# Nanobody substitutions against the bacterial DNA-binding transcriptional activator DecR

DecR target sequence: MITDKIDKAILSVVQRDGRVTNQSLAEQVNLSTAPCWRRLSKLENRGVVDRYVALLNREHVGLSVMVYIHVSLNDHNANTVEVFDRFVEQSTNILECYSVSGEYDYLLRVVAVDVNALEFFLMKKLLKLEPVRSANTSFVLKQKKYSTALPI

Starting nanobody (VHH), numbered sequentially like the target: QVQLVESGGGVVQPGRSLRLSCAASGSTLPLKTMGWYRQAPGKQRELVASINIESGSTNYADSVKGRFTISRDNSKNTMYLQMNSLKPEDTAVYYCYAFWTRVEGGIVIQMVFYWGQGTQVTVSS

Co-folded model of the target and the binder:
């Protein structure tokens, strides 16, 4: 449980700038460097900071197509779910997978270099999985907001 | 609610014929493609035949060319596969599929794909 205002300030900075120096971080939260480093290290050791990664601009790396796919499976027995889960884990083009309620079983977020590559993924990979009954793909026309910063 | 209903499978002797049908219903999106895949025991699904709804263009696997004919009843969203000169190698579960797309301003904005439940075709002496 994070209730300390200084810890929240530290987390607010690092979740927006993972390359912030300890000195700069300490200045931003009005601490000296030693206590700032100890607070951040404690938060990291507790797993409050999950990991540090760079976020790439997908269009600059040539992944111009992004879609959300609602998937239905034939049934929900353990074998069917395991086959689908393994496929998802092995598929680098699938960025997110959620088990969802309602008329569909999963929601996937998928990227591809173009529409033809996406169609290949659908036709030759996703829909060839024996458990998959259907896929409904919605193309992202414009990403109006995307944030990894949690409201703390 | 989208439904694909297959029929026409069965057990036949080599050299005989079967006719499969697949009726598609329940979608408000434009139907783009229908077709058949098959899966023999221990093998992956493979394309058998497909038909483009708008153009009428057909595509066949090499193994069935000249023996199988895909056709469509334009008024009923029903597709047929006439299977002549059947061979033991044609034994498989045959799956109908249908593919819907929505295109606006030259841009694909939605794709929907469904498999049927499958119908068994067995060719044995």
């Amino acid at each position: 449980m994070i209730t300390d205002k200084i810890d929240k300030a530290i987390l607010s900075v690092v979740q927006r700038d993972g390359r912030v120096t300890n000195q700069s971080l300490a200045e931003q939260v009005n601490l000296s460097t030693a206590p700032c480093w100890r607070r951040l290290s404690k938060l990291e050791n507790r797993g409050v900071v999950d990991r540090y990664v760079a976020l790439l601009n997908r269009e600059h790396v040539g992944l111009s197509v992004m879609v959300y796919i609602h998937v239905s499976l034939n049934d929900h027995n353990a074998n069917t779910v395991e086959v689908f889960d393994r496929f998802v884990e092995q598929s680098t083009n699938i960025l997110e997978c959620y088990s969802v309620s309602g008329e569909y079983d999963y929601l996937l977020r998928v990227v591809a270099v173009d529409v033809n590559a996406l169609e290949f993924f659908l036709m030759k990979k996703l829909l060839k999985l024996e458990p998959v009954r259907s896929a409904n793909t919605s193309f992202v026309l414009k990403q109006k907001k995307y944030s990894t910063a949690l409201p703390i | 609610q989208v439904q694909l209903v297959e029929s026409g499978g069965g057990v036949v002797q080599p050299g005989r014929s079967l006719r499969l049908s697949c009726a598609a219903s329940g979608s408000t999106l434009p139907l783009k493609t229908m077709g058949w895949y098959r899966q023999a025991p221990g093998k992956q699904r493979e394309l058998v035949a497909s038909i483009n709804i708008e153009s009428g263009s057909t595509n066949y696997a090499d193994s069935v060319k000249g023996r199988f004919t895909i056709s469509r009843d334009n008024s009923k969203n029903t597709m047929y596969l006439q299977m002549n000169s059947l061979k033991p190698e044609d034994t498989a579960v045959y799956y109908c599929y249908a593919f819907w797309t929505r295109v606006e301003g030259g841009i694909v904005i939605q794709m929907v794909f469904y498999w049927g439940q499958g119908t068994q075709v067995t060719v044995s002496s």

All structures and outcomes described here were predicted computationally, and no binding was measured.

## E54G/F99M/I109T

Binder E54, in CDR2, had no lasting contact with DecR. In CDR3, F99 grazed target E119, while I109 formed a backbone hydrogen bond with target F139 and rested against L141. Predicted binding was essentially unchanged, and the starting design remained the running best. G54 and M99 made no stable contacts. T109 kept the isoleucine's interactions, plausibly because threonine is also β-branched and the hydrogen bond needs only the main chain.

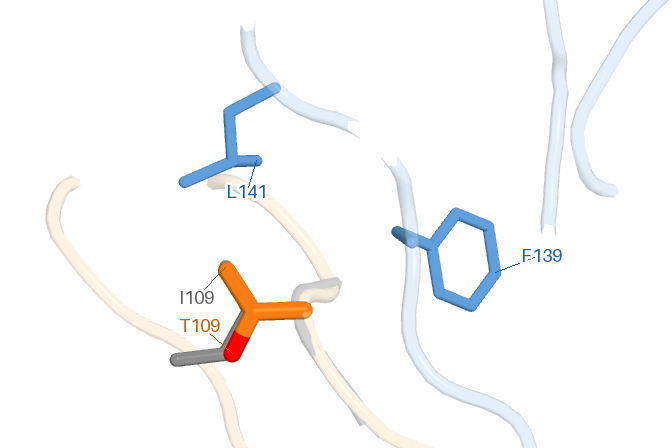
I109T near target F139 and L141, with the old side chain gray, the new one orange and target residues blue. Each close-up shows one of several predicted models, with close polar atoms joined by dashes; the discussion ignores those that don't recur across predictions.

## M111F/F113V

In CDR3, M111 lay against target L122 and F139, and F113 against M123 and L127; their backbones bonded to target T137 and A135, respectively. The variant was computed to be neutral and was not kept. F111 additionally reached target V115, L118 and E119, V113 preserved the earlier contacts, and binder K32 gained a salt bridge to E119. Both positions apparently accepted other hydrophobic residues, although the added contacts brought no evident advantage.

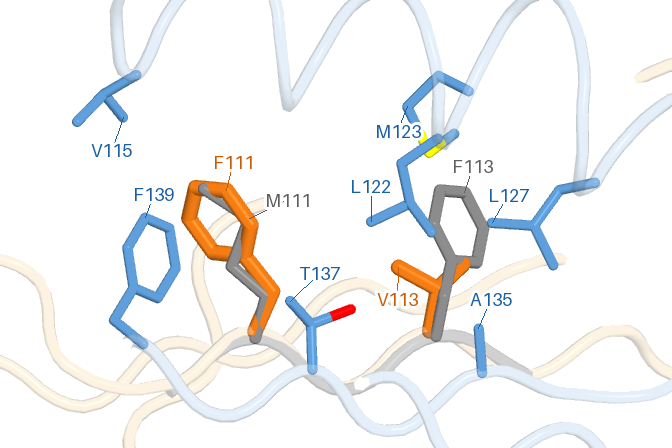
M111F/F113V with target V115, L122, M123, L127 and F139.

## I109W/F113V

This variant enlarged I109, beside target L141, and shortened F113, which touched target M123 and L127. It was predicted to bind about as well as the running best, which stood. W109 reproduced the isoleucine's contacts, suggesting room for bulk there. V113 held L127 and its backbone bond but lost M123, and framework W115 lost a hydrogen bond to target R133.

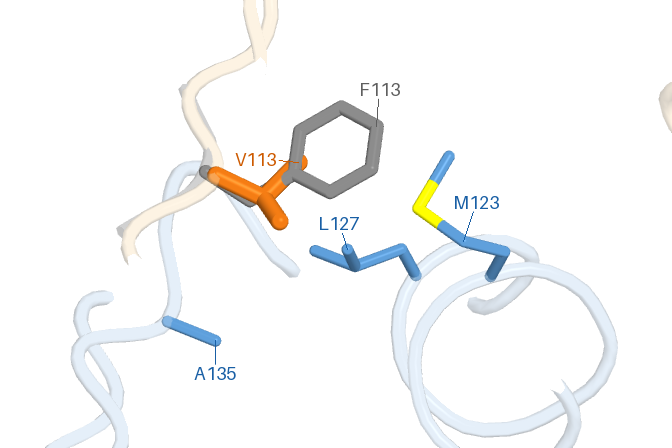
F113V beside target M123, L127 and A135.

## E54L/V103I

Neither E54 in CDR2 nor V103 in CDR3 consistently touched the target. Making both more hydrophobic left predicted binding much the same, and the pair was dropped. L54 and I103 also stayed clear of DecR, which probably explains the indifference.

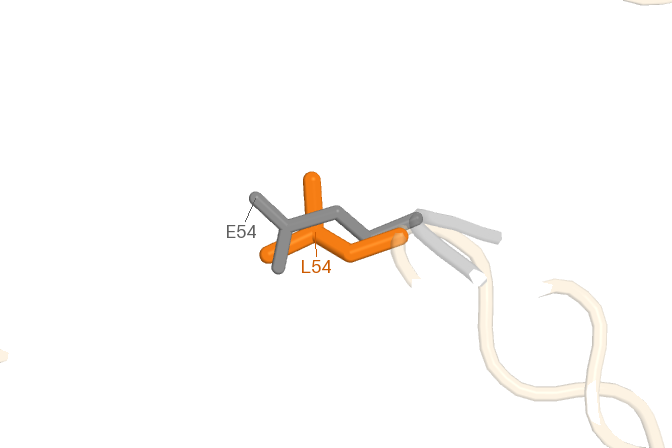
E54L, with no target residue close enough to be drawn.

## I109E/M111V

I109 and M111 supplied nonpolar contacts with target L141, L122 and F139. Their replacement gave a poorer predicted binder, which was discarded. The backbone bonds survived, but both side chains lost their packing, and binder F113 left target M123. Binder F99 newly met target M123 and L127, and W115 bonded to target V132, without making up the difference. A carboxylate beside a leucine may have been costly, though its effect could not be separated from that of M111V.

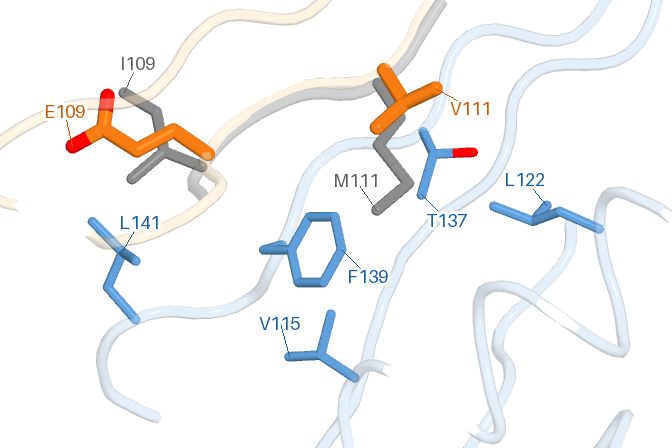
M111V/I109E near target L122, T137, F139 and L141.

## Q110H/M111S

Q110 in CDR3 hydrogen-bonded to target N136, and its neighbor M111 touched target L122 and F139. The substitutions had no appreciable computed effect and were not retained. H110, also polar, maintained the bond to N136, whereas S111 kept only its backbone bond to target T137. Losing the methionine's packing was therefore tolerable here, perhaps because the main chain still held the loop in place.

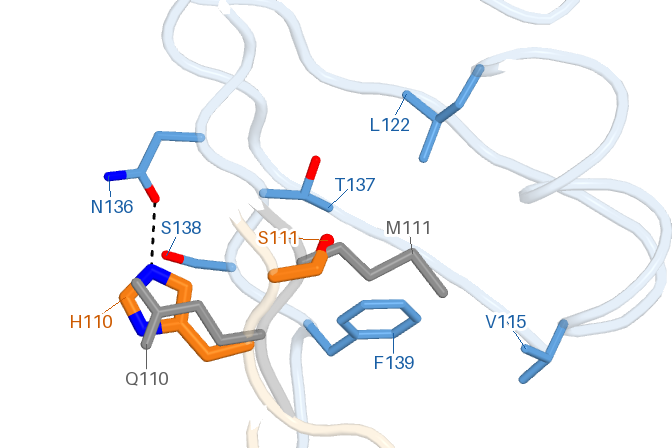
M111S/Q110H with target L122, N136, T137 and F139.

## I109M/Q110F

The residues replaced were I109, which met target F139 and L141, and Q110, the hydrogen-bond partner of target N136. The variant was predicted to bind far worse and was rejected. It could not be placed reliably on DecR, so no contacts could be assigned. Unlike histidine, phenylalanine cannot reproduce glutamine's side-chain hydrogen bond, a possible explanation, although I109M may have contributed.

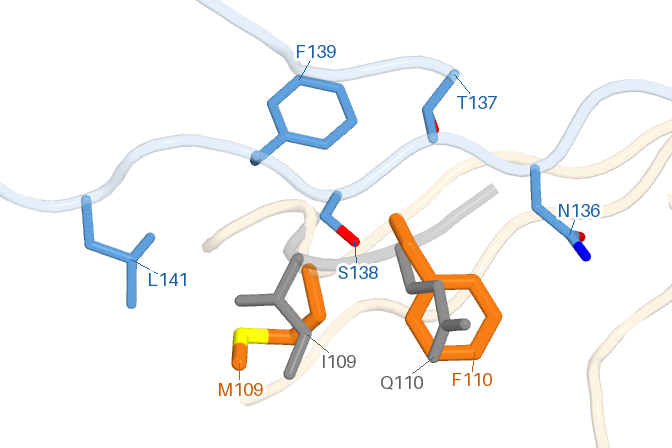
I109M/Q110F near target N136, F139 and L141.

## V108P/V112A

Within CDR3, V108 leaned against target F139 and V112 against target N136. This pair was computed to be favorable and became the running best. P108 added target V115, while A112 still touched N136. Elsewhere, binder K32 formed a salt bridge with target E119, framework Q39 bonded to E130, and binder F99 reached M123. Binder F113 left M123 and now lay among target L122, L126, L127, V132, S134 and A135. These scattered changes suggested that the nanobody had settled differently, through either a stiffer loop or reduced bulk at 112.

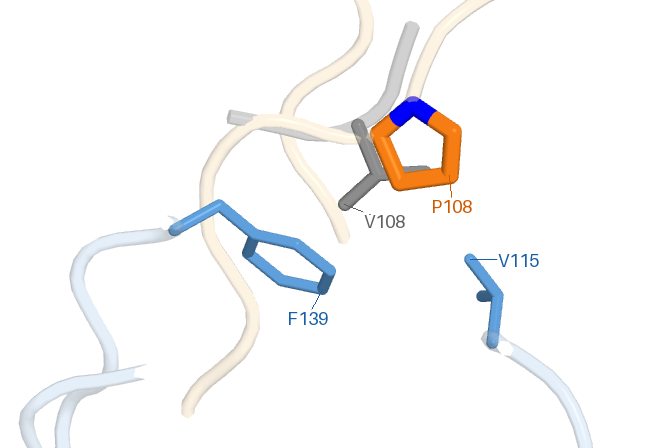
V108P beside target V115 and F139.

## M111A/F113L

M111 now contacted target L118, E119, L122 and F139, while F113 occupied the largely nonpolar patch around target L126 and L127. Reducing both produced a much poorer predicted binder, with no dependable placement on DecR, and the running best was unchanged. Smaller residues had been tolerated at each position in the starting design. Trimming both together, or trimming them in this more closely fitted interface, may have removed too much hydrophobic surface.

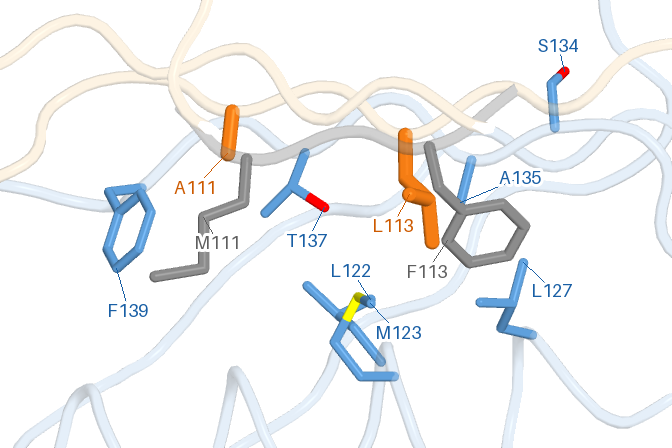
M111A/F113L near target L122, L127, A135 and F139.

## K32Y/Y114L

K32 in CDR1 formed the salt bridge with target E119, and Y114 in CDR3 lay against target S134. The variant was predicted to bind worse and was set aside. Y32 made no lasting contact, whereas L114 touched target R133 as well as S134. Binder F99 also lost target E119, and M111 lost one hydrogen bond to T137. Removing the positive charge beside the glutamate was a plausible cause, although Y114L was not tested alone.

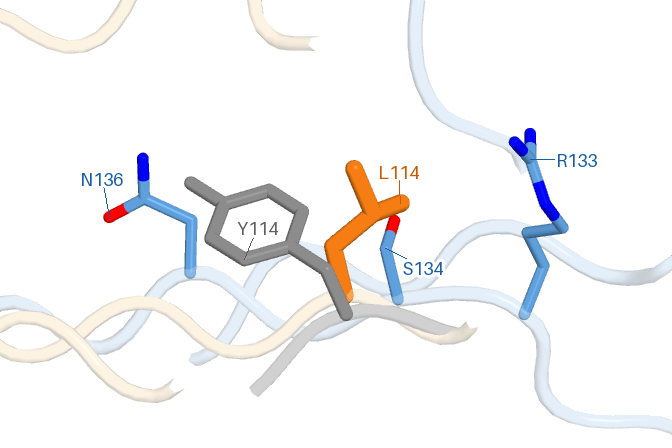
Y114L with target R133, S134 and N136.

## F99H/F113W

F99 rested against target E119 and M123, and F113 filled the patch bordered by target L122, L126 and V132. Exchanging these rings was computed to be unfavorable, so neither substitution was kept. H99 disengaged, and W113 touched target L122, M123 and L127 but no longer L126, V132 or S134. The binder's K32 salt bridge, Q39 hydrogen bond and M111 contact with target L122 also disappeared. Tryptophan may have been too large to seat fully, and histidine too polar for M123.

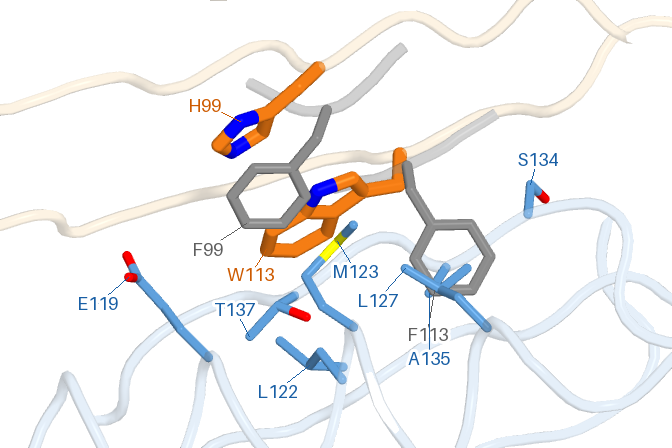
F99H/F113W near target E119, L122, M123 and L127.

## F99V/A112P

Here the substitutions fell on F99, against target E119 and M123, and A112, against target N136. Predicted binding was far worse, and the variant was abandoned. V99 made no steady contact, P112 still touched N136, and binder M111 lost target L122. These losses seemed modest for so large an effect. Proline may have strained the backbone between residues 111 and 113, both of which bonded to a target strand.

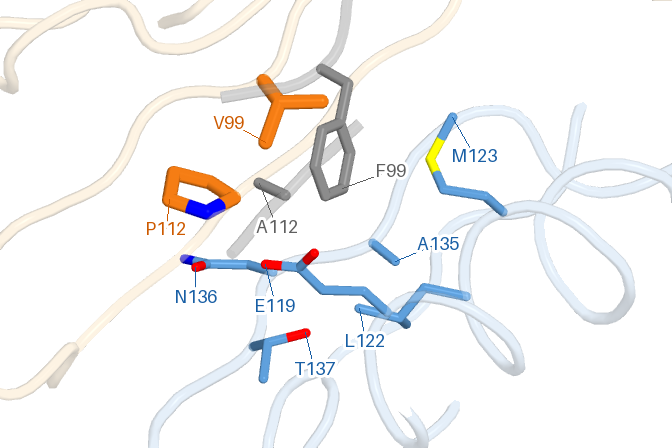
A112P/F99V with target E119, L122, M123 and N136.

## F99Y/W100Y

Tyrosine replaced both F99, which touched target E119 and M123, and the adjacent W100, which had no persistent contact. The result was a better predicted binder, adopted as the running best. Y99 retained the packing and added a hydrogen bond to E119, while Y100 stayed out of the interface. The hydroxyl at 99 was the likelier source of the gain, since it suits a carboxylate without sacrificing the ring, but the substitutions were not separated.

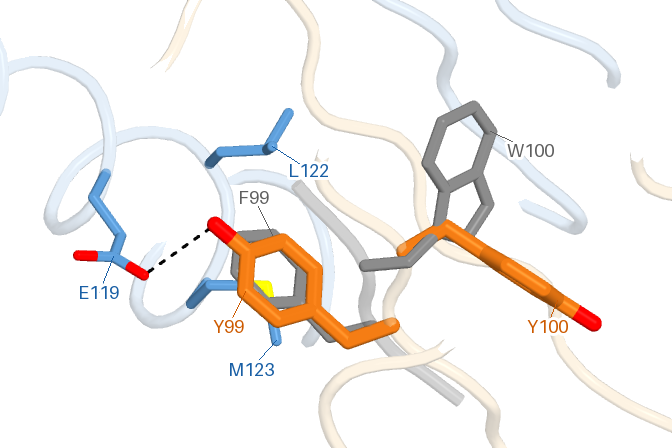
F99Y/W100Y near target E119, L122 and M123.

## I109L/F113Y

By this stage I109 only brushed target F139 and L141, while F113 sat within its hydrophobic patch and again touched target M123. The pair was computed to be unfavorable and was not carried forward. L109 restored the backbone bond to F139 and the packing against L141, but Y113 lost target L126, V132 and S134. Binder Y99 lost its hydrogen bond and M123 contact, and P108 left target V115. As with tryptophan, a larger, more polar ring at 113 appeared to fit poorly.

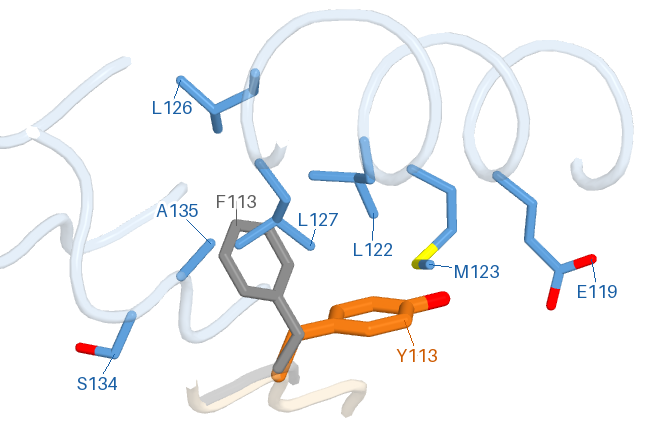
F113Y among target L122, M123, L126 and L127.

## T101V/V103I/P108V

In CDR3, T101 and V103 made no regular contact with DecR, and P108 touched target V115. The variant was predicted to bind better and became the running best. The restored V108 met both V115 and F139, and binder M111 regained target L118. V101 and I103 remained outside the interface, so any contribution was presumably through loop shape. Proline was evidently dispensable, hinting that V112A had mattered in the earlier gain.

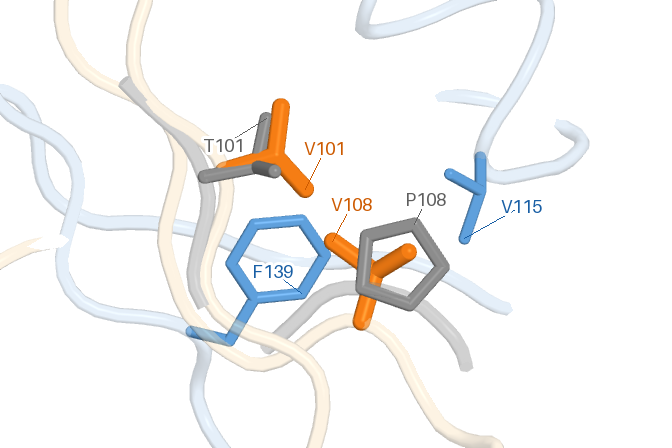
T101V/P108V with target V115 and F139.

## The final design and what DecR favors

This last variant was the best overall. It carried F99Y, W100Y, T101V, V103I and V112A, had a confidently modelled interface, and was a far better predicted binder than the starting nanobody.

Final sequence: QVQLVESGGGVVQPGRSLRLSCAASGSTLPLKTMGWYRQAPGKQRELVASINIESGSTNYADSVKGRFTISRDNSKNTMYLQMNSLKPEDTAVYYCYAYYVRIEGGIVIQMAFYWGQGTQVTVSS

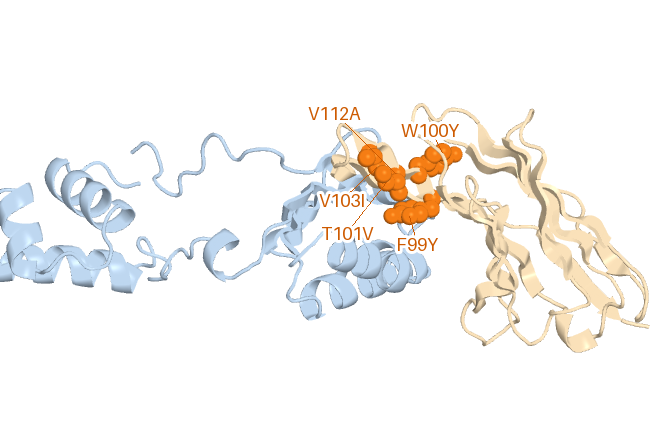
The final complex, with DecR pale blue, the nanobody pale orange and side chains that differ from the start as orange spheres.

The predictions favored a CDR3 running along a DecR strand, with binder residues 111, 113 and 115 forming backbone bonds to target T137, A135 and R133. Hydrophobic side chains completed this core: valine at 108 against target V115 and F139, methionine at 111 against L118, L122 and F139, phenylalanine at 113 among L122, L126, L127 and V132, and tryptophan at 115 against L127. Alanine suited position 112.

Around the core, the models favored lysine at 32 and tyrosine at 99 for target E119, glutamine at 39 for E130, and hydrogen-bonding residues at 110 and 114 for N136. Binder position 54 appeared permissive, and 109 accepted threonine or tryptophan.

Although each was tested only in combination, the predictions argued against proline at 112, tryptophan or tyrosine at 113, shrinking 111 and 113 together, glutamate at 109, phenylalanine at 110, and removing the partners of target E119.